# A nanobody against a bacterial phosphohistidine phosphatase

The target was a bacterial phosphohistidine phosphatase, a type of enzyme that removes phosphate from histidine side chains.

Target sequence, possibly a single domain: MKKLIFIRHGRAEDQVAGISDFERSLTVKGKVISREMACRFKEKENKHGLLFITSPAFRALETAYIFAGEFGIKPEEIQIDSNLYFRADIKHLITILNKTDKEIETIALFGHNPSITELPDRLCRDGCEFLTKTSIVCISFPVSKWSELKTDSGKQEYFLKPVKKNEQDLYT

Starting nanobody: QVQLQESGGGLVQAGGSLRLSCAASGNPNDLYEMGWYRQAPGKEREFVAAILRKGSTKYADSVKGRFTISRDNAKNTVYLQMNSLKPEDTAVYYCASADGLYWGQGTQVTVSS

Predicted structure:
Amino acid sequence: MKKLIFIRHGRAEDQVAGISDFERSLTVKGKVISREMACRFKEKENKHGLLFITSPAFRALETAYIFAGEFGIKPEEIQIDSNLYFRADIKHLITILNKTDKEIETIALFGHNPSITELPDRLCRDGCEFLTKTSIVCISFPVSKWSELKTDSGKQEYFLKPVKKNEQDLYT
Amino acid sequence: QVQLQESGGGLVQAGGSLRLSCAASGNPNDLYEMGWYRQAPGKEREFVAAILRKGSTKYADSVKGRFTISRDNAKNTVYLQMNSLKPEDTAVYYCASADGLYWGQGTQVTVSS
């Protein structure tokens, strides 16, 4: 059994003059919520056979670092894939999977809408709902090799959204 | 190239209903997530509703419970059913792809009190 987990980056600062979209960092609130969600993620997952792959954009990378901290995963153990920042599609995802060691059982992908919502919806047999910032979806596949993974074949195992005590996301 | 064309706008009294349609042509298979946006005079364009190819939906808080987005993938068409219309819903409504690459020309909706 293989698992793909899709995680949308946390709340980021607005783009201002002199700062590119790529360089937008998490807000203080975004870091707090990301830590809360990382704790909930740890309740569902363990470090064994777990690989983190992230968009290089600052907000996604920072979210991945916060999640990795809960598992004692070092920054140098996190893979960076630029396609997760640009318009990632199924072909790009398959390329990632074909390069992944067979001993990896679970891949957590940190990225951006629309791709981070569209990919799990394509993969899951019954589709998935929209990912809000810092939301997490886990999809399982009844395969022994990453190369066997197909669209429309996954089962949603869980979907986690931020709790409302820090106000809802008003930007969507 | 993808082309989007809205229809179904018009003038309606408060409390009334309208149904907007957005027909996609060209190479529409690349259109996985589609949405409706609106822009009132002097205001920024705002999100209204979105739908994924497999039917999951998302709505702006201001329209939840009154508007329903749907799609017919065989016809490459996305719909917006607008019920219980208010004067505040007056705007040009645009159909667009989620990545912002494709936009329709817009259809005017005017809600009179």

The site combined a target helix bearing Thr117, Glu118, Asp121 and Arg122 with loops bearing Arg87, Cys128, Phe130 and Asp152. Numbering runs sequentially along each chain and follows no antibody scheme.

None of these binders was made or assayed, and all structures and binding effects are predictions. Each round compared one edit with the parent, the best design up to that point.

## CDR2 and Tyr32 along the helix

Round 1 made p.Arg53Tyr in CDR2, where the arginine only grazed target Asp121. The variant was a much poorer predicted binder. It could not be placed reliably on the target, and so slight an original contact did not explain the loss.

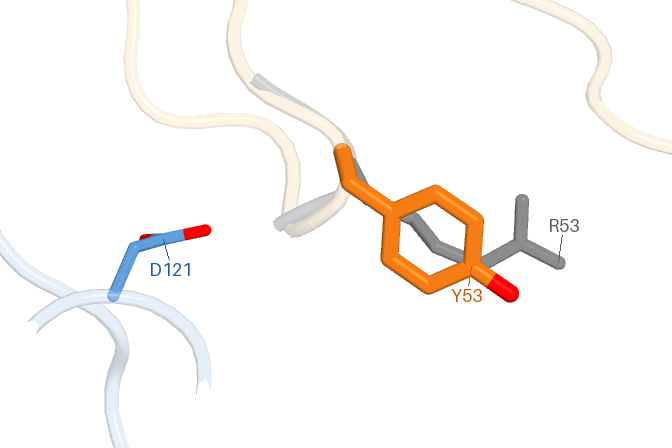
Close-up of p.Arg53Tyr near Asp121, with the old side chain gray, the new one orange and target residues blue. Dashes in these pictures mark polar contacts in a single prediction; the discussion ignores those that don't recur across predictions.

In round 2, p.Leu52Met replaced a leucine resting against target Thr117, Asp121 and Phe130. This design was predicted to bind far worse, and its position was uncertain. Methionine is also hydrophobic, so leucine's compact, branched shape probably mattered.

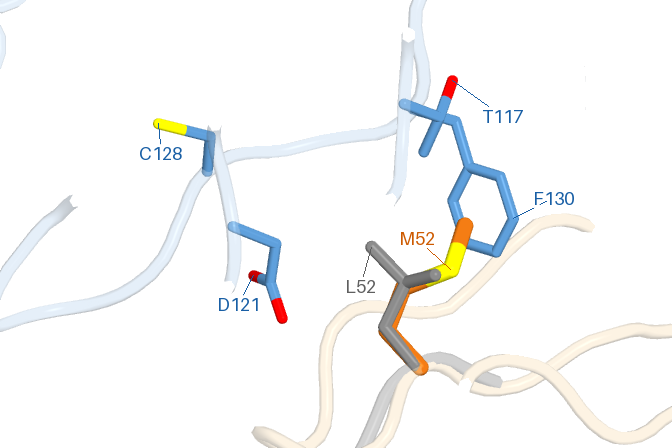
The p.Leu52Met variant laid onto the parent's pose, with target Thr117, Asp121, Cys128 and Phe130.

Round 3 introduced p.Ala50Ile where the alanine's methyl group met target Phe130. A far poorer predicted binder resulted, with no dependable binding geometry. There may have been too little room beside the ring for isoleucine.

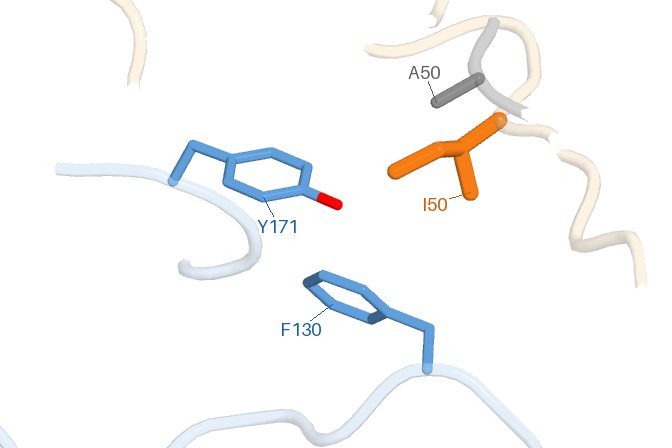
The p.Ala50Ile edit with target Phe130 and Tyr171.

Round 4 turned to CDR1 with p.Tyr32Arg. The tyrosine lay against target Glu118, Asp121 and Arg122, hydrogen bonding to Asp121 and the Arg122 backbone. The variant was predicted to bind much worse and found no convincing placement. Despite the nearby acids, a flexible cation apparently could not substitute for a rigid ring with a hydroxyl tip.

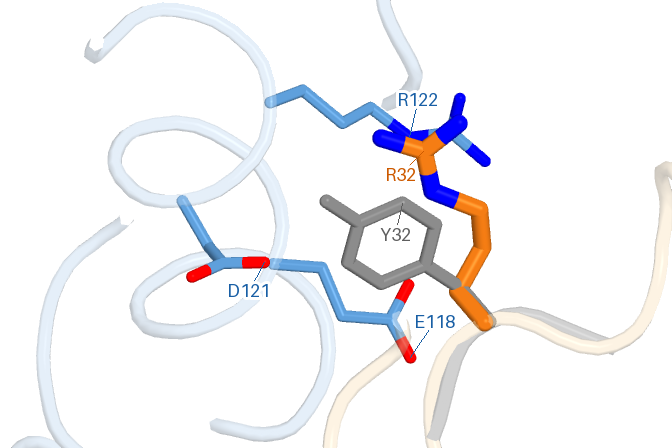
The p.Tyr32Arg variant laid onto the parent's pose, with target Glu118, Asp121 and Arg122.

The edit in round 5 was p.Lys54Gln. The lysine touched target Asp121 and Gly127, hydrogen bonded to the backbone of Asp121, Arg122 and Cys124, and formed a salt bridge with Asp152. Glutamine gave a much poorer predicted binder, without a trustworthy model of the complex. Lysine probably capped the helix end, where exposed carbonyls suit a positive charge that a neutral amide cannot supply.

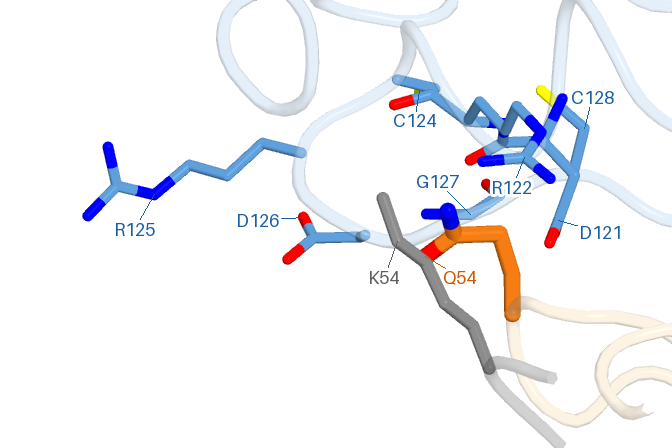
The p.Lys54Gln variant laid onto the parent's pose, with target Asp121, Arg122 and Cys124 through Cys128.

Round 6 tried p.Arg53Ile at the arginine that skimmed target Asp121. It was predicted to bind far worse, and its placement was unresolved. Both replacements removed a positive charge near an acid, which may have mattered, although the contacts offered little evidence. The starting design remained the parent.

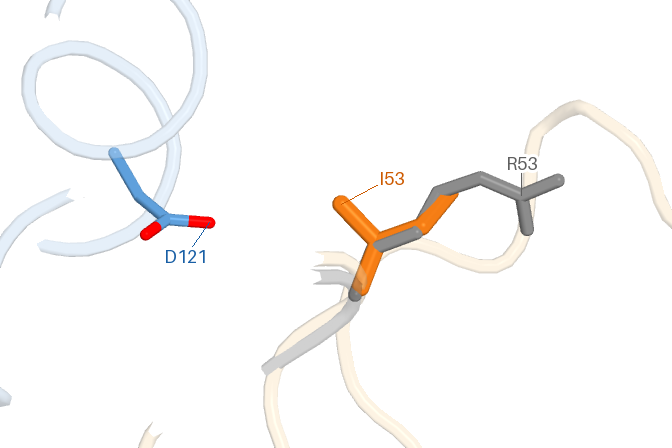
The p.Arg53Ile edit near target Asp121.

## Position 33, between Glu118 and Phe130

Round 7 made p.Glu33Trp in CDR1. The glutamate touched target Phe130 and Glu118, bringing like charges together. The variant was a better predicted binder and became the parent. Tryptophan kept both neighbors and also reached target Asn113 and Pro114. Relief of repulsion and the broad indole surface could each have contributed.

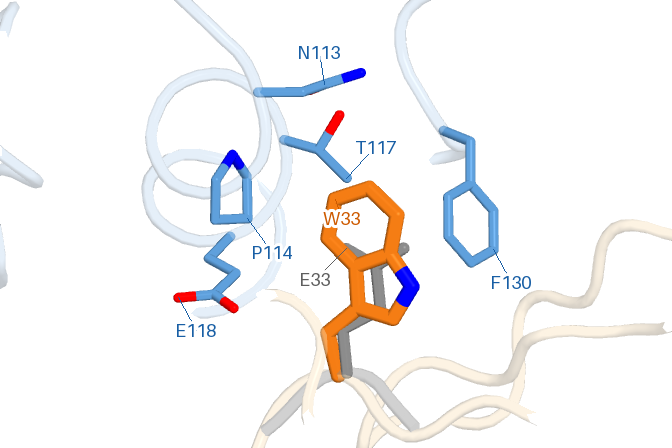
The p.Glu33Trp edit with target Asn113, Pro114, Thr117, Glu118 and Phe130.

## The loops facing Arg87

In round 8, p.Asp99Gly removed a CDR3 aspartate that leaned on target Arg87 and formed a salt bridge with it. This design was predicted to bind better and became the parent, retaining Trp33.

Glycine only brushed target Pro114, but the surrounding contacts shifted. Binder Asp30 took over the salt bridge with Arg87, binder Leu101 settled against that arginine, and binder Asn29 hydrogen bonded to target Arg122. Binder Ala98 lost touch with Pro114. Removing the aspartate apparently allowed an arrangement worth more than its original ion pair.

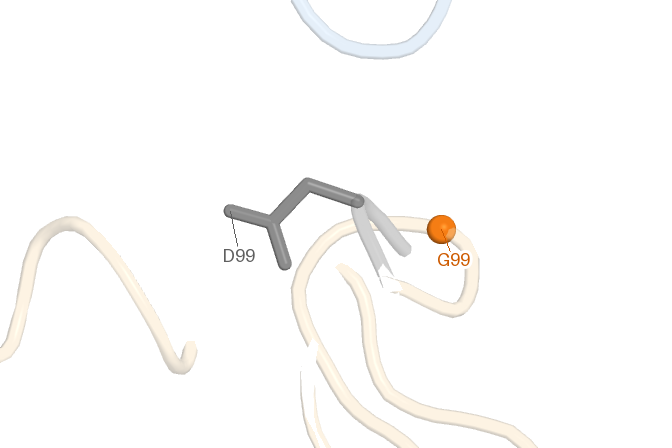
The p.Asp99Gly edit with the old binder laid onto the new pose, and no target residue close enough to be drawn.

Round 9 applied p.Asp30Asn to the CDR1 aspartate now paired with target Arg87. The result was a far poorer predicted binder. Asparagine held no lasting contact, although binder Trp33 gained one with target Tyr171. Since aspartate and asparagine are nearly the same shape, the lost charge was the likely cause.

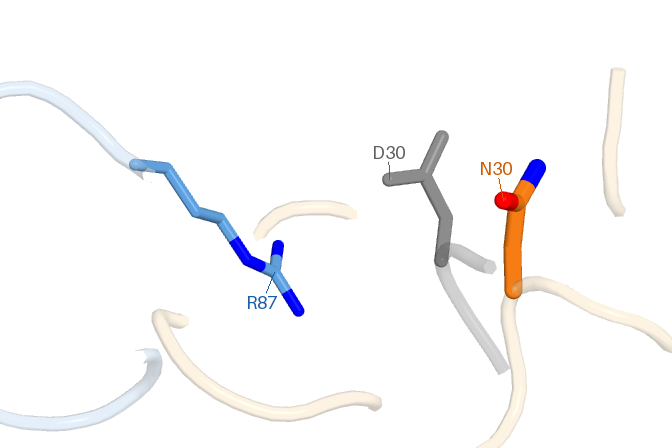
The p.Asp30Asn edit with target Arg87.

## CDR1 across the helix face

Round 10 made p.Trp33Thr, replacing an indole that by then covered target Asn113, Pro114, Thr117, Glu118 and Phe130. The variant was predicted to bind worse. Threonine hydrogen bonded to Glu118 and still touched Phe130, but the other contacts vanished, and binder Leu101 left target Arg87. Threonine also avoided the charge repulsion, so tryptophan's breadth seemed valuable in itself.

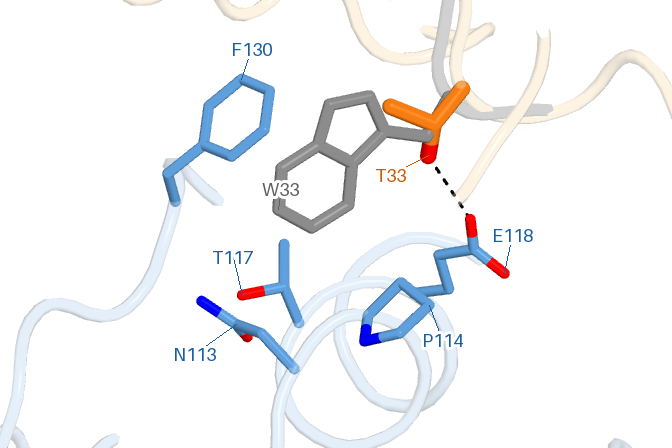
The p.Trp33Thr edit with target Asn113, Pro114, Thr117, Glu118 and Phe130.

In round 11, p.Tyr32Phe took the hydroxyl from a tyrosine that contacted target Glu118, Asp121 and Arg122 and hydrogen bonded to Asp121. This was a much poorer predicted binder. The ring stayed against Glu118 and Arg122 but lost Asp121, and the contact between binder Leu101 and target Arg87 disappeared. The hydroxyl's bond to the carboxylate was probably an anchor.

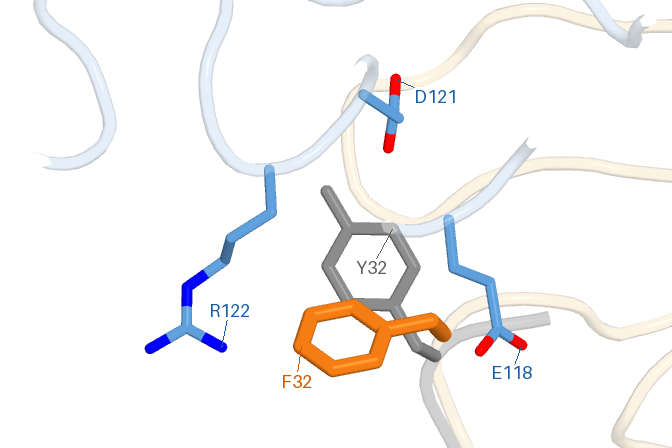
The p.Tyr32Phe edit with target Glu118, Asp121 and Arg122.

Round 12 introduced p.Asn29Phe at the asparagine hydrogen bonded to target Arg122. The design was predicted to bind worse. Phenylalanine lay against target Arg87 and Asp89 and made a backbone hydrogen bond to Arg87, while binder Leu101 lost that arginine. The new contacts apparently did not repay the missing polar link to Arg122.

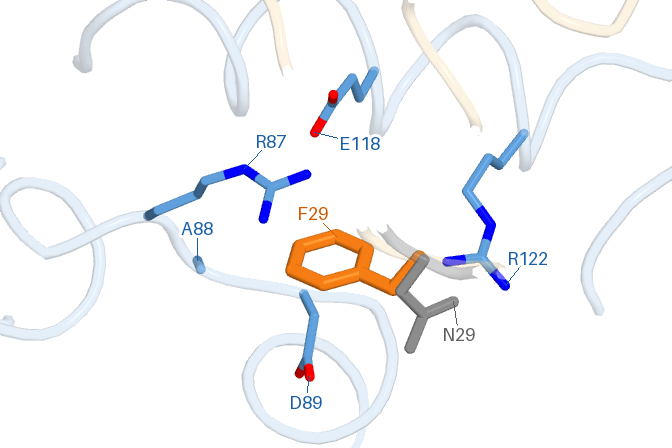
The p.Asn29Phe edit with target Arg87, Ala88, Asp89, Glu118 and Arg122.

Round 13 changed the same partner of target Arg122 with p.Asn29Asp. The variant was predicted to bind about as well as the parent, which was kept. Aspartate formed a salt bridge with Arg122 and a backbone hydrogen bond to target Arg87, perhaps offsetting the loss of binder Leu101's contact there.

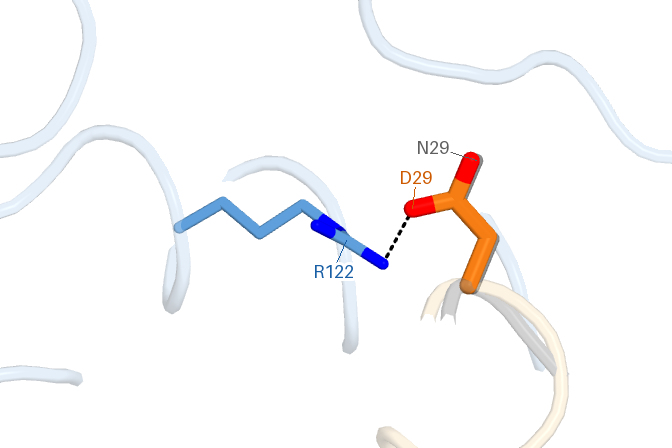
The p.Asn29Asp edit with target Arg122.

Round 14 brought p.Tyr32Leu to the ring that spanned target Glu118, Asp121 and Arg122. A poorer predicted binder emerged. Leucine touched only Glu118, and binder Asn29, Asp30 and Leu101 lost their arginine partners. Binder Arg53 came near the like charge of target Arg122, while binder Lys54 gained a backbone hydrogen bond to target Asp121 and binder Ala98 regained target Pro114. Losing the ring and hydroxyl probably unsettled the interface, though the contacts did not explain why leucine cost less than phenylalanine.

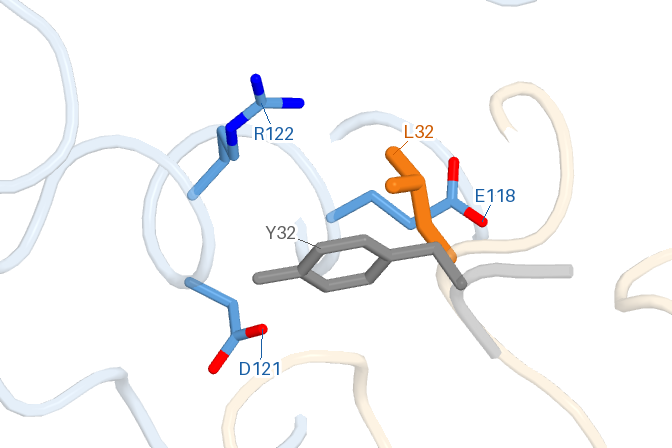
The p.Tyr32Leu edit with target Glu118, Asp121 and Arg122.

In round 15, p.Asn29Ile again replaced the amide bonded to target Arg122. This variant was predicted to bind worse. Isoleucine made only a backbone hydrogen bond to target Arg87, and binder Leu101 lost its contact. All the replacements at position 29 shared those two changes, but only aspartate held level, suggesting that the deciding feature was an oxygen able to engage Arg122.

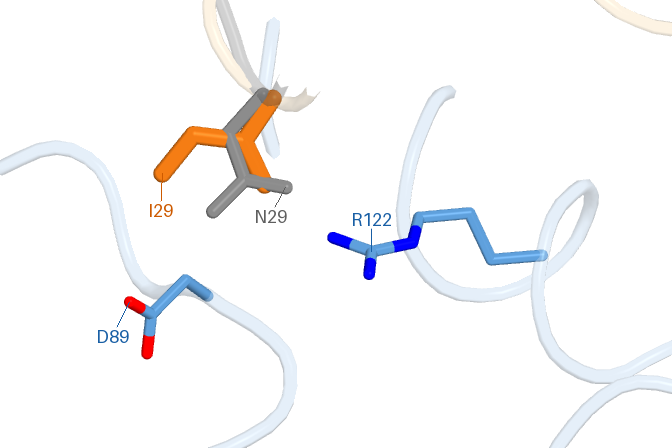
The p.Asn29Ile edit with target Asp89 and Arg122.

## CDR3 beside Pro114

Round 16 made p.Gly99Asn at the glycine that lightly touched target Pro114. It was neither a better nor a poorer predicted binder to any clear degree, and the parent stood. Asparagine rested more fully against Pro114. Its tolerance suggested that the earlier gain came from removing aspartate's charge more than from glycine's flexibility.

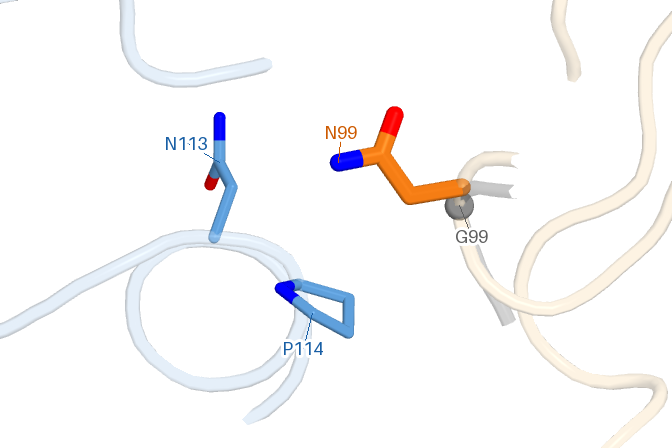
The p.Gly99Asn edit with target Asn113 and Pro114.

## What the target asked of a binder

The best design came from round 8 and carried p.Glu33Trp and p.Asp99Gly. It was a far better predicted binder than the starting nanobody, with a confidently modelled interface.

Final sequence: QVQLQESGGGLVQAGGSLRLSCAASGNPNDLYWMGWYRQAPGKEREFVAAILRKGSTKYADSVKGRFTISRDNAKNTVYLQMNSLKPEDTAVYYCASAGGLYWGQGTQVTVSS

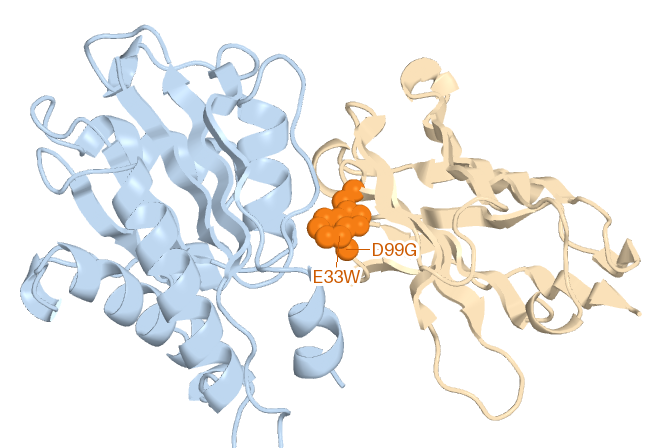
The final complex, with the target pale blue, the binder pale orange and side chains that differ from the start as orange spheres.

Along the target helix, the predictions favored binder Tyr32, with its hydroxyl on Asp121, and a broad, uncharged aromatic at position 33, reaching from Pro114 to Phe130. Beside target Phe130, they favored a small residue at binder position 50 and a branched leucine at 52. Binder Ser56 and Lys58 also contacted that loop but were never varied.

Charge was favored in specific places: binder Lys54 at the helix end near target Asp152, and binder Asp30 against target Arg87. Binder position 29 suited an amide or carboxylate facing target Arg122, and position 99 suited neutral glycine or asparagine.

The predictions argued against acids at binder positions 33 and 99, hydrophobic residues at 29, extra bulk at 50, and neutralizing 30 or 54. They also favored keeping binder Arg53, whose sparse contacts understated the predicted cost of replacing it.